Designing a minibinder against a DUF7480 domain-containing protein

This site on a DUF7480 domain-containing protein poses a problem of mixed chemistry. Its strands and loops expose nonpolar groups among polar and charged ones, which need new partners when a binder displaces their water.

Target sequence: MKNKILLGVVFLLTGCPGPGDRMVGRVSTTAFLKDNRVCVVSPLEPQESITAIQINSDKSDSFHRVFDDKPVYVPKGECLPVFGFKFTTGERYYFAYEVQSAKSVSHLVTADFSYPKE

Starting helical minibinder: DEEDEELAEELLRRMREYFEKNGVSPRKRELAIAFFWNRFYRFRREGISYERLDKDLKELAAA

A model of the two together, with the target as the first chain:
């Protein structure tokens, strides 16, 4: 890509990121507190499942779980699992779930959540 | 921004070196790269450092 090999392509794409091919698709959802539990609202279609999760915060190490052998199906509108992750009040968290489907490329479902004080 | 892209490319090179040295499975490599780009595009100004990358890789490899 640094070489002149793709000059013709670069000419058509000058000033832009590549045509999104280095990015995984992303679907945003919401997260909220329900009965002292964090709920990330599933946007999944029936054929879609989650196969991995990352939870980040600015103040602590990330959390990962990978479960390809046990994909999880969550109907749209229900809560995606957080696998017992312990949240801290007053922290901001960033969710990313890997979504797999038999018919399409994988993508991420993402959400932000600020755990309220009090 | 050119400096952010240069940093992202260097971080990806270090990530691949980590994968080879530690025998990280192709599956976890794909995950690590996807999560890296998600963080890069969401947190460009705050979220890219060698320290953060190292922590994320170690945690993912152990997961």
């Amino acid at each position: 890509m640094k070489n002149k090999i793709l000059l013709g392509v670069v000419f058509l794409l000058t000033g832009c990121p590549g045509p999104g091919d280095r990015m995984v698709g992303r679907v945003s959802t919401t997260a909220f507190l329900k009965d002292n539990r964090v709920c990330v609202v599933s946007p999944l279609e029936p054929q879609e499942s989650i196969t991995a999760i990352q939870i980040n915060s600015d103040k602590s190490d990330s959390f990962h779980r990978v479960f390809d052998d046990k994909p999880v199906y969550v109907p749209k509108g229900e809560c995606l699992p957080v696998f017992g992750f312990k949240f801290t009040t007053g922290e901001r968290y960033y969710f990313a779930y890997e979504v797999q489907s038999a018919k399409s490329v994988s993508h991420l479902v993402t959400a932000d959540f600020s755990y309220p004080k009090e | 921004d050119e400096e952010d892209e240069e940093l992202a490319e260097e971080l990806l090179r270090r990530m691949r070196e980590y994968f080879e040295k530690n025998g990280v499975s192709p599956r976890k490599r794909e995950l690590a790269i996807a999560f890296f780009w998600n963080r890069f595009y969401r947190f460009r100004r705050e979220g890219i450092s060698y320290e953060r990358l190292d922590k994320d890789l170690k945690e993912l490899a152990a997961a």

All structures and binding effects here are computed predictions, not experimental findings. Each design edits the reference, meaning the best design so far. Residues belong to the binder unless marked as the target's.

1. Q: What comes of lysine in place of Arg27, with asparagine in place of both Phe35 and Arg39?
A: Predicted affinity falls sharply, and no reliable pose emerges. In the reference, Arg27 forms salt bridges with target Asp68 and Glu98, Phe35 covers a patch including target Ala96 and Leu108, and Arg39 grazes target Asn56. The blame cannot be divided among the edits.

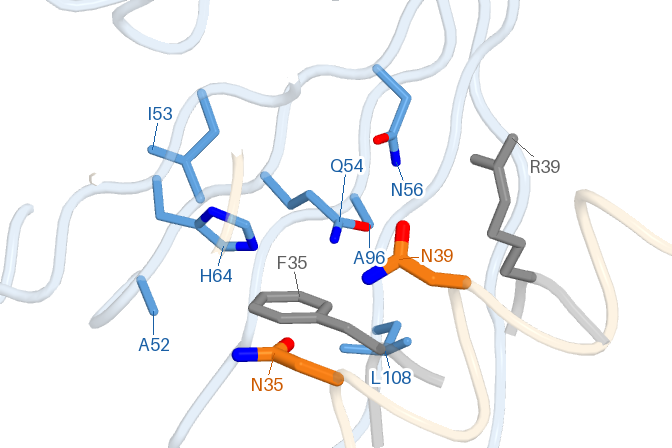
Asparagines in place of Phe35 and Arg39, overlaid on the reference pose near target Asn56, Ala96 and Leu108, with old side chains gray, new ones orange and target residues blue. In every panel, a dashed line is a polar contact in that particular model; only those that persist from model to model count as bonds in the text.

2. Q: What about leucine in place of Lys28, tyrosine in place of Phe35 and valine in place of Glu59?
A: This design scores far below the reference and cannot be placed confidently. Lys28 has no lasting contact to lose, but tyrosine may crowd the Phe35 patch, and valine's side chain cannot hydrogen-bond to target His64 as Glu59 does.

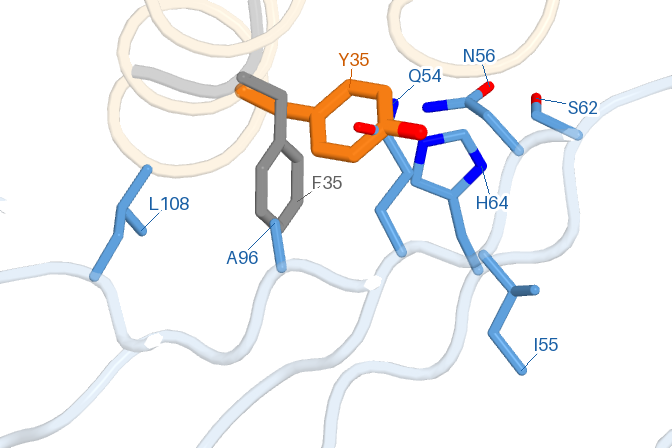
Tyrosine in place of Phe35, overlaid on the reference pose near target Gln54, His64 and Ala96.

3. Q: How do aspartate in place of Glu5, alanine in place of Phe43 and leucine in place of Arg52 fare?
A: Together they are predicted to diminish binding. Alanine loses the packing against target Tyr94, and leucine trades a hydrogen bond to the target's Ser57 backbone for contact with its Ser60. Position 5 makes no steady contact either way.

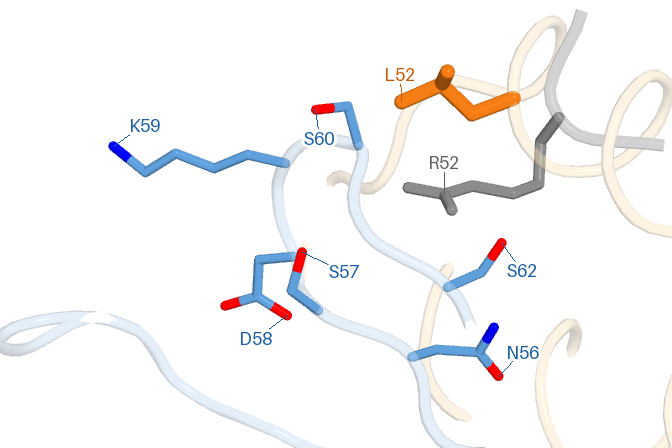
Leucine in place of Arg52, near target Ser57 and Ser60.

4. Q: What does glutamine in place of Asp56 do?
A: Predicted affinity falls steeply. The longer, neutral side chain rests against target His64 instead of bonding to target Ser62, and Glu59 loses contacts with target Phe63 and His64. Glutamine may be intruding on its neighbor.

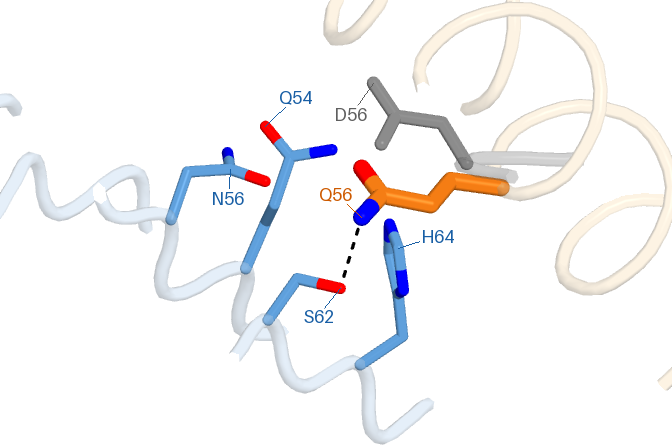
Glutamine in place of Asp56, near target Ser62 and His64.

5. Q: And lysine in place of Arg52?
A: It scores far below the reference. Lysine keeps the bond to the target's Ser57 backbone and adds one to its Ser62, so local contacts do not explain the result. Elsewhere, Phe35 and Glu59 lose contacts around target His64.

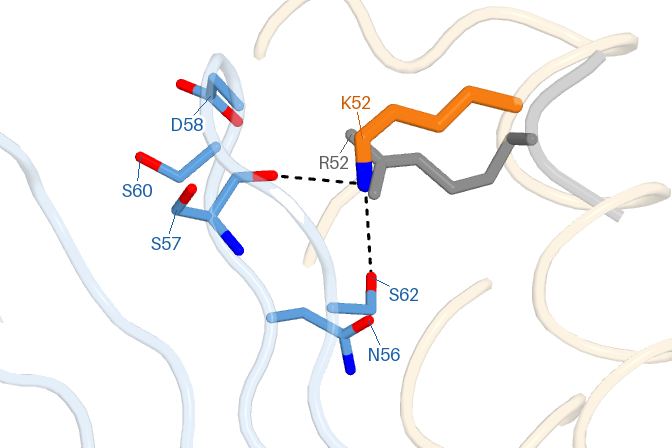
Lysine in place of Arg52, near target Ser57 and Ser62.

6. Q: What follows from methionine in place of Arg39, arginine in place of Lys55 and leucine in place of Ala63?
A: Predicted affinity falls. Position 39 still only brushes the target, position 55 keeps its salt bridge to target Asp61, and leucine adds contact with target Val66. However, the pose shifts and Glu59 loses its bond to the target's His64 backbone, perhaps outweighing the added packing.

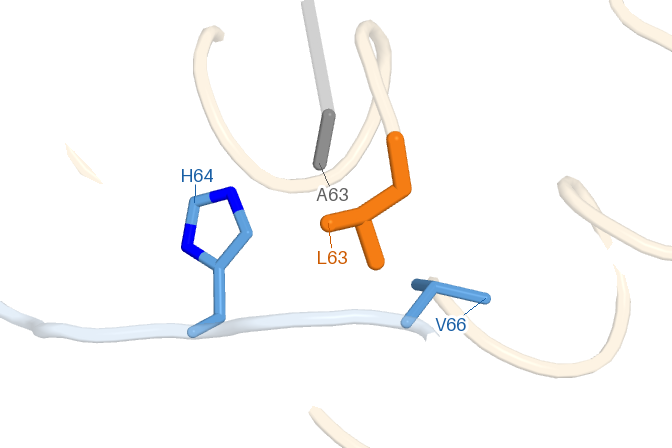
Leucine in place of Ala63 near target His64 and Val66, with the old binder overlaid on the new pose.

7. Q: How does glutamine in place of Arg27 fare?
A: It is predicted to diminish binding greatly, leaving no dependable pose. A neutral amide cannot form arginine's salt bridges to target Asp68 and Glu98, which suggests that this charge anchors the binder.

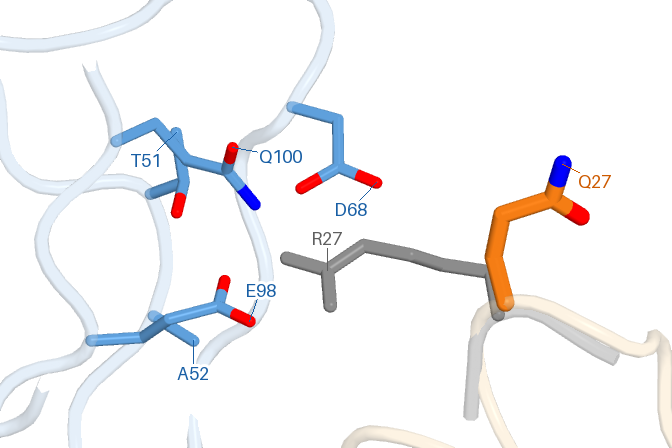
Glutamine in place of Arg27, overlaid on the reference pose near target Asp68 and Glu98.

8. Q: What does serine in place of Glu59 do?
A: Predicted affinity rises, and this design becomes the reference. Serine still hydrogen-bonds to target His64, while the backbone bond moves from that residue to target Ser62. A small hydroxyl side chain may fit closer to the strand's edge.

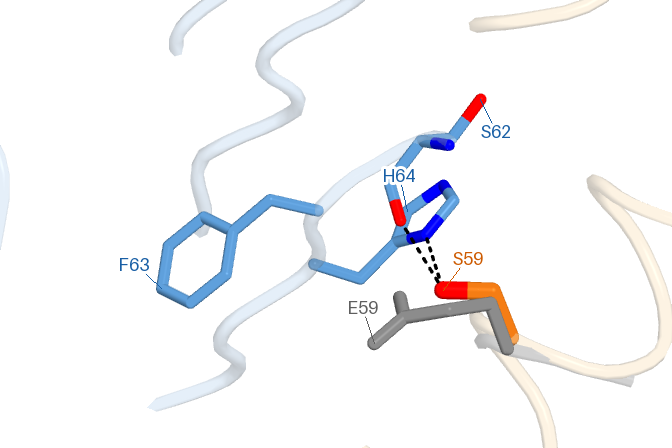
Serine in place of Glu59, near target Ser62, Phe63 and His64.

9. Q: What about aspartate in place of Glu9, proline in place of Leu31 and arginine in place of Tyr41?
A: The design scores far below the reference, with no trustworthy pose. Proline may distort the helix where Leu31 meets target Ala52 and Glu98, and arginine may repel target Arg26, which Tyr41 touches. Glu9 lies outside the interface.

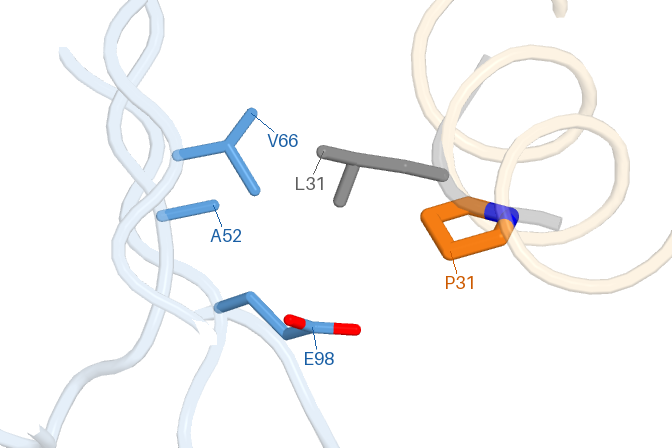
Proline in place of Leu31, overlaid on the reference pose near target Ala52, Val66 and Glu98.

10. Q: What comes of methionine in place of both Arg39 and Phe40, with isoleucine in place of Phe43?
A: Predicted affinity falls sharply. The hydrogen bond that Arg39 now makes to target Asn56 disappears, as does Phe43's contact with target Tyr94, while position 40 stays unengaged. The binder shifts, and Arg42 loses its salt bridge to target Asp112.

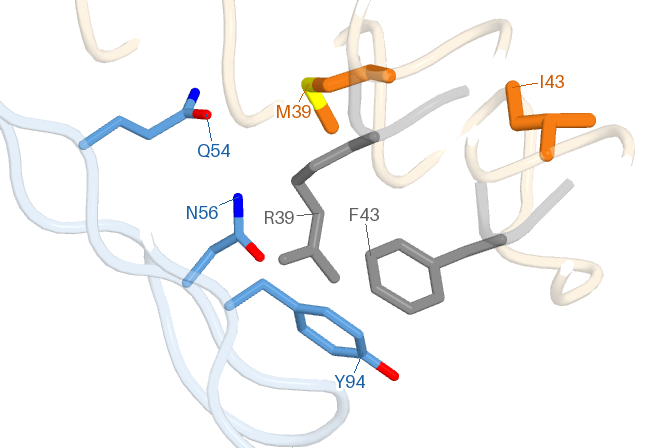
Methionine in place of Arg39 and isoleucine in place of Phe43, near target Asn56 and Tyr94.

11. Q: What comes of aspartate in place of both Asn38 and Tyr41, with histidine in place of Arg42?
A: These edits are predicted to boost binding greatly, and all join Ser59 in the new reference. Both aspartates form salt bridges with target Arg26, which their predecessors merely lean against, and Asp38 also hydrogen-bonds to target Tyr94. His42 replaces the salt bridge to target Asp112 with a hydrogen bond and packing. Charge pairing probably helps, though no edit is tested alone.

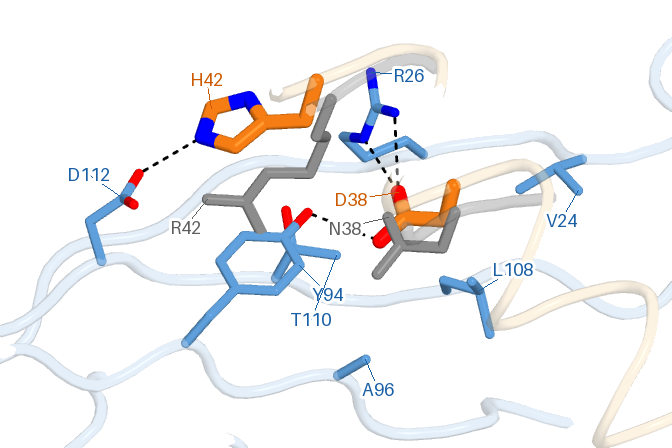
Aspartate in place of Asn38 and histidine in place of Arg42, near target Arg26, Tyr94 and Asp112.

12. Q: How does asparagine in place of Asp56 fare?
A: It scores far below the reference. The bond to target Ser62 survives, but the one to target Asn56 switches to target Gln54, and Asp38 loses its hold on target Tyr94. Since the size hardly changes, the carboxylate itself seems to matter.

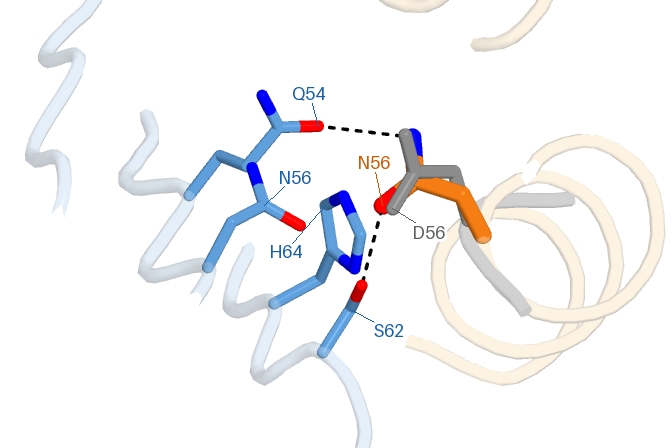
Asparagine in place of Asp56, near target Gln54, Asn56 and Ser62.

13. Q: What if asparagine in place of Asp56 comes with arginine in place of Asp4 and phenylalanine in place of Tyr18?
A: Predicted affinity again falls steeply. Positions 4 and 18 make no steady contact before or after, while positions 56 and 39 both lose bonds to target Asn56. The previous design suggests that asparagine alone could account for the fall.

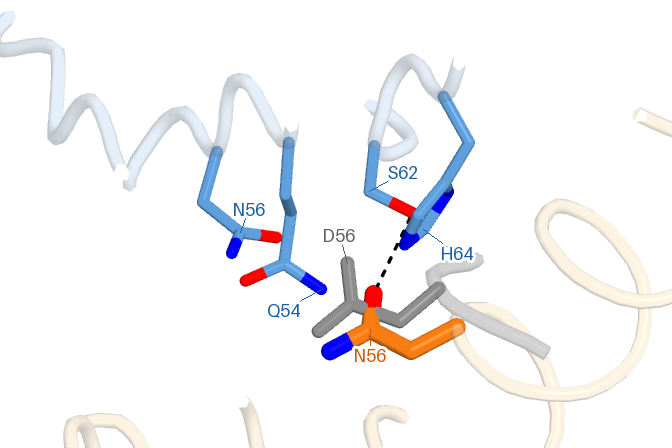
Asparagine in place of Asp56, beside target Asn56, Ser62 and His64.

14. Q: And leucine in place of Trp37?
A: Predicted affinity is essentially unchanged, and the reference keeps tryptophan. Leucine gives up the ring's contact with target Arg22, which therefore seems to contribute little.

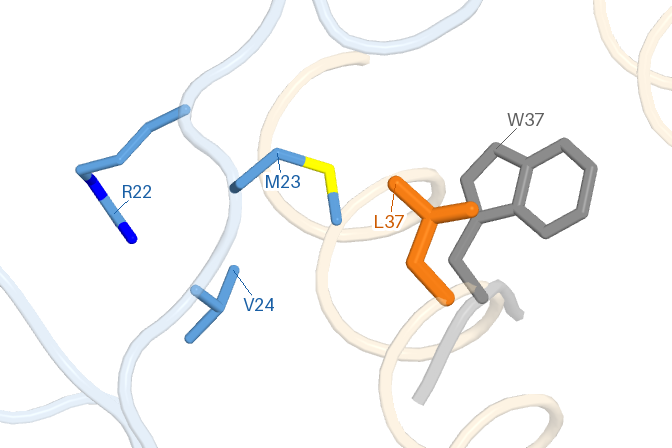
Leucine in place of Trp37, near target Arg22, Met23 and Val24.

15. Q: What about tryptophan in place of Glu5, isoleucine in place of Ala34 and threonine in place of Ser59?
A: The combination is predicted to diminish binding greatly. Tryptophan swaps a salt bridge with target Arg22 for contact with target Gly18 and Pro19. Isoleucine presses against target Val24 and Leu108, which alanine only skims, and threonine loses serine's hydrogen bonds. The pose shifts, possibly because of the added bulk.

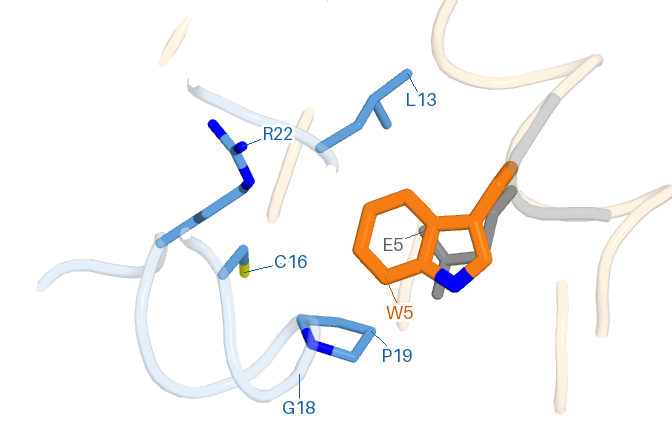
Tryptophan in place of Glu5 near target Gly18, Pro19 and Arg22, with the old binder overlaid on the new pose.

16. Q: What does proline in place of Phe40 do?
A: Predicted affinity falls sharply. Phe40 hardly reaches target Arg22 and proline makes no steady contact, so a distorted helix is the likely cause. The binder moves, and Asp38 parts from target Tyr94.

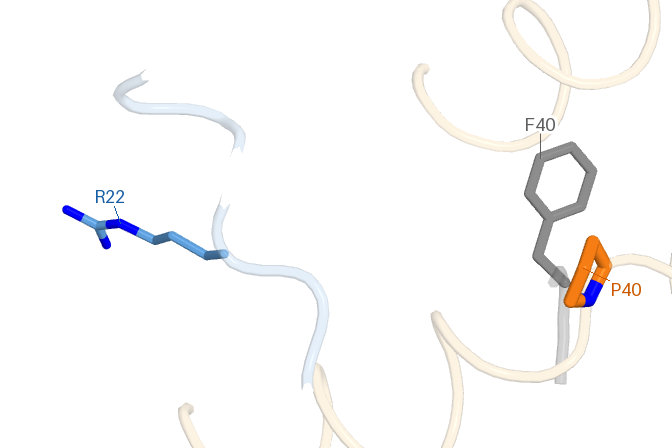
Proline in place of Phe40, near target Arg22.

17. Q: How do arginine in place of both His42 and Lys55, and tyrosine in place of Phe43, fare?
A: The design scores far below the reference. Arg42 loses histidine's bond to target Asp112 and sits near target Arg92, where repulsion is plausible. Position 43 leaves target Tyr94, position 55 loses its faint contacts, and Asp41 no longer pairs with target Arg26.

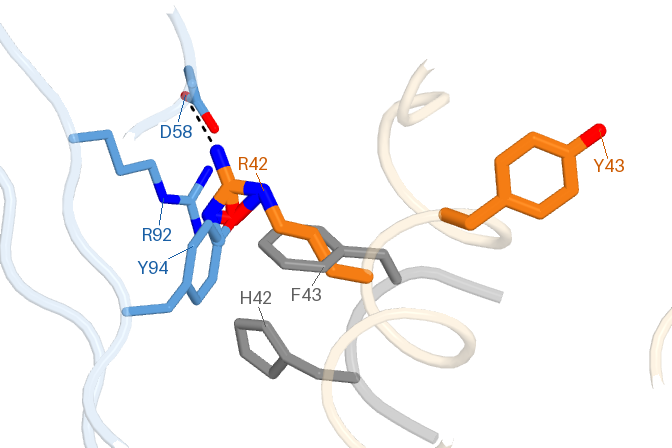
Arginine in place of His42 and tyrosine in place of Phe43 near target Arg92 and Tyr94, with the old binder overlaid on the new pose.

18. Q: What about alanine in place of Lys55?
A: It scores about level with the reference and is not kept. Both side chains only graze the target loop around Ser60 and Ser62, so lysine appears dispensable here.

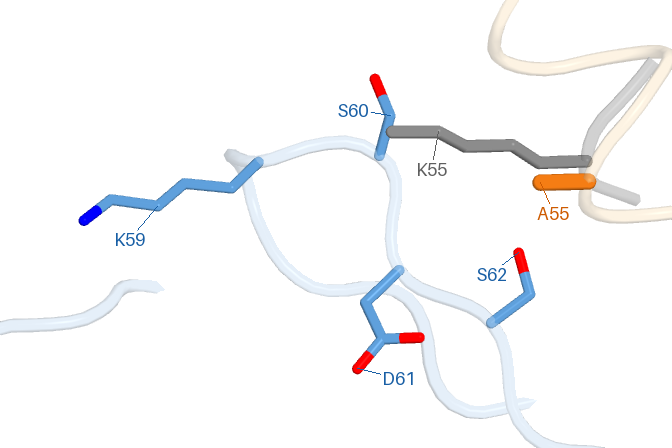
Alanine in place of Lys55, near target Ser60, Asp61 and Ser62.

The best overall is design 11, which scores far above the start. It carries aspartate in place of Asn38 and Tyr41, histidine in place of Arg42 and serine in place of Glu59, and its interface is predicted with confidence.

Final sequence: DEEDEELAEELLRRMREYFEKNGVSPRKRELAIAFFWDRFDHFRREGISYERLDKDLKSLAAA

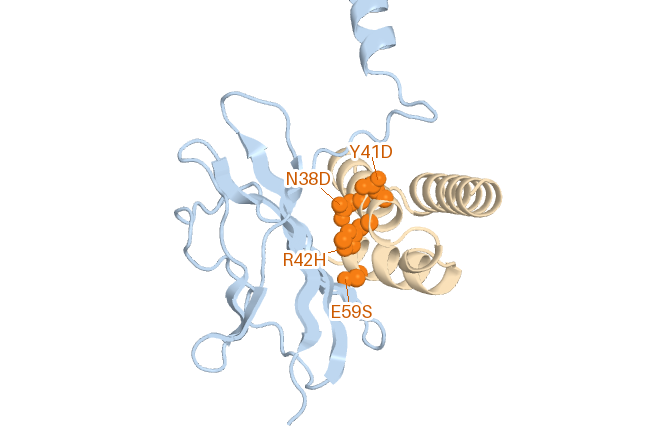
The final complex, with the target pale blue, the binder pale orange and side chains that differ from the start as orange spheres.

The predictions favor matched charges around a nonpolar center. Leu31 covers target Ala52 and Val66, and Phe35 covers target Ala96 and Leu108. On one side, positive Arg27 meets target Asp68 and Glu98. On the other, acidic Asp38 and Asp41 meet target Arg26, with His42 at target Asp112 and Phe43 at target Tyr94. Of these positions, only 27 is tested alone.

Near the target's Asn56, Ser62 and His64, the predictions favor precise polar partners: arginine at 52, aspartate at 56 and a small serine at 59. Trp37 and Lys55 appear more forgiving. The predictions argue against neutralizing Arg27 or Asp56, putting proline in the central helix, bringing positive charges near target arginines, and assuming that a similar side chain is a safe substitute.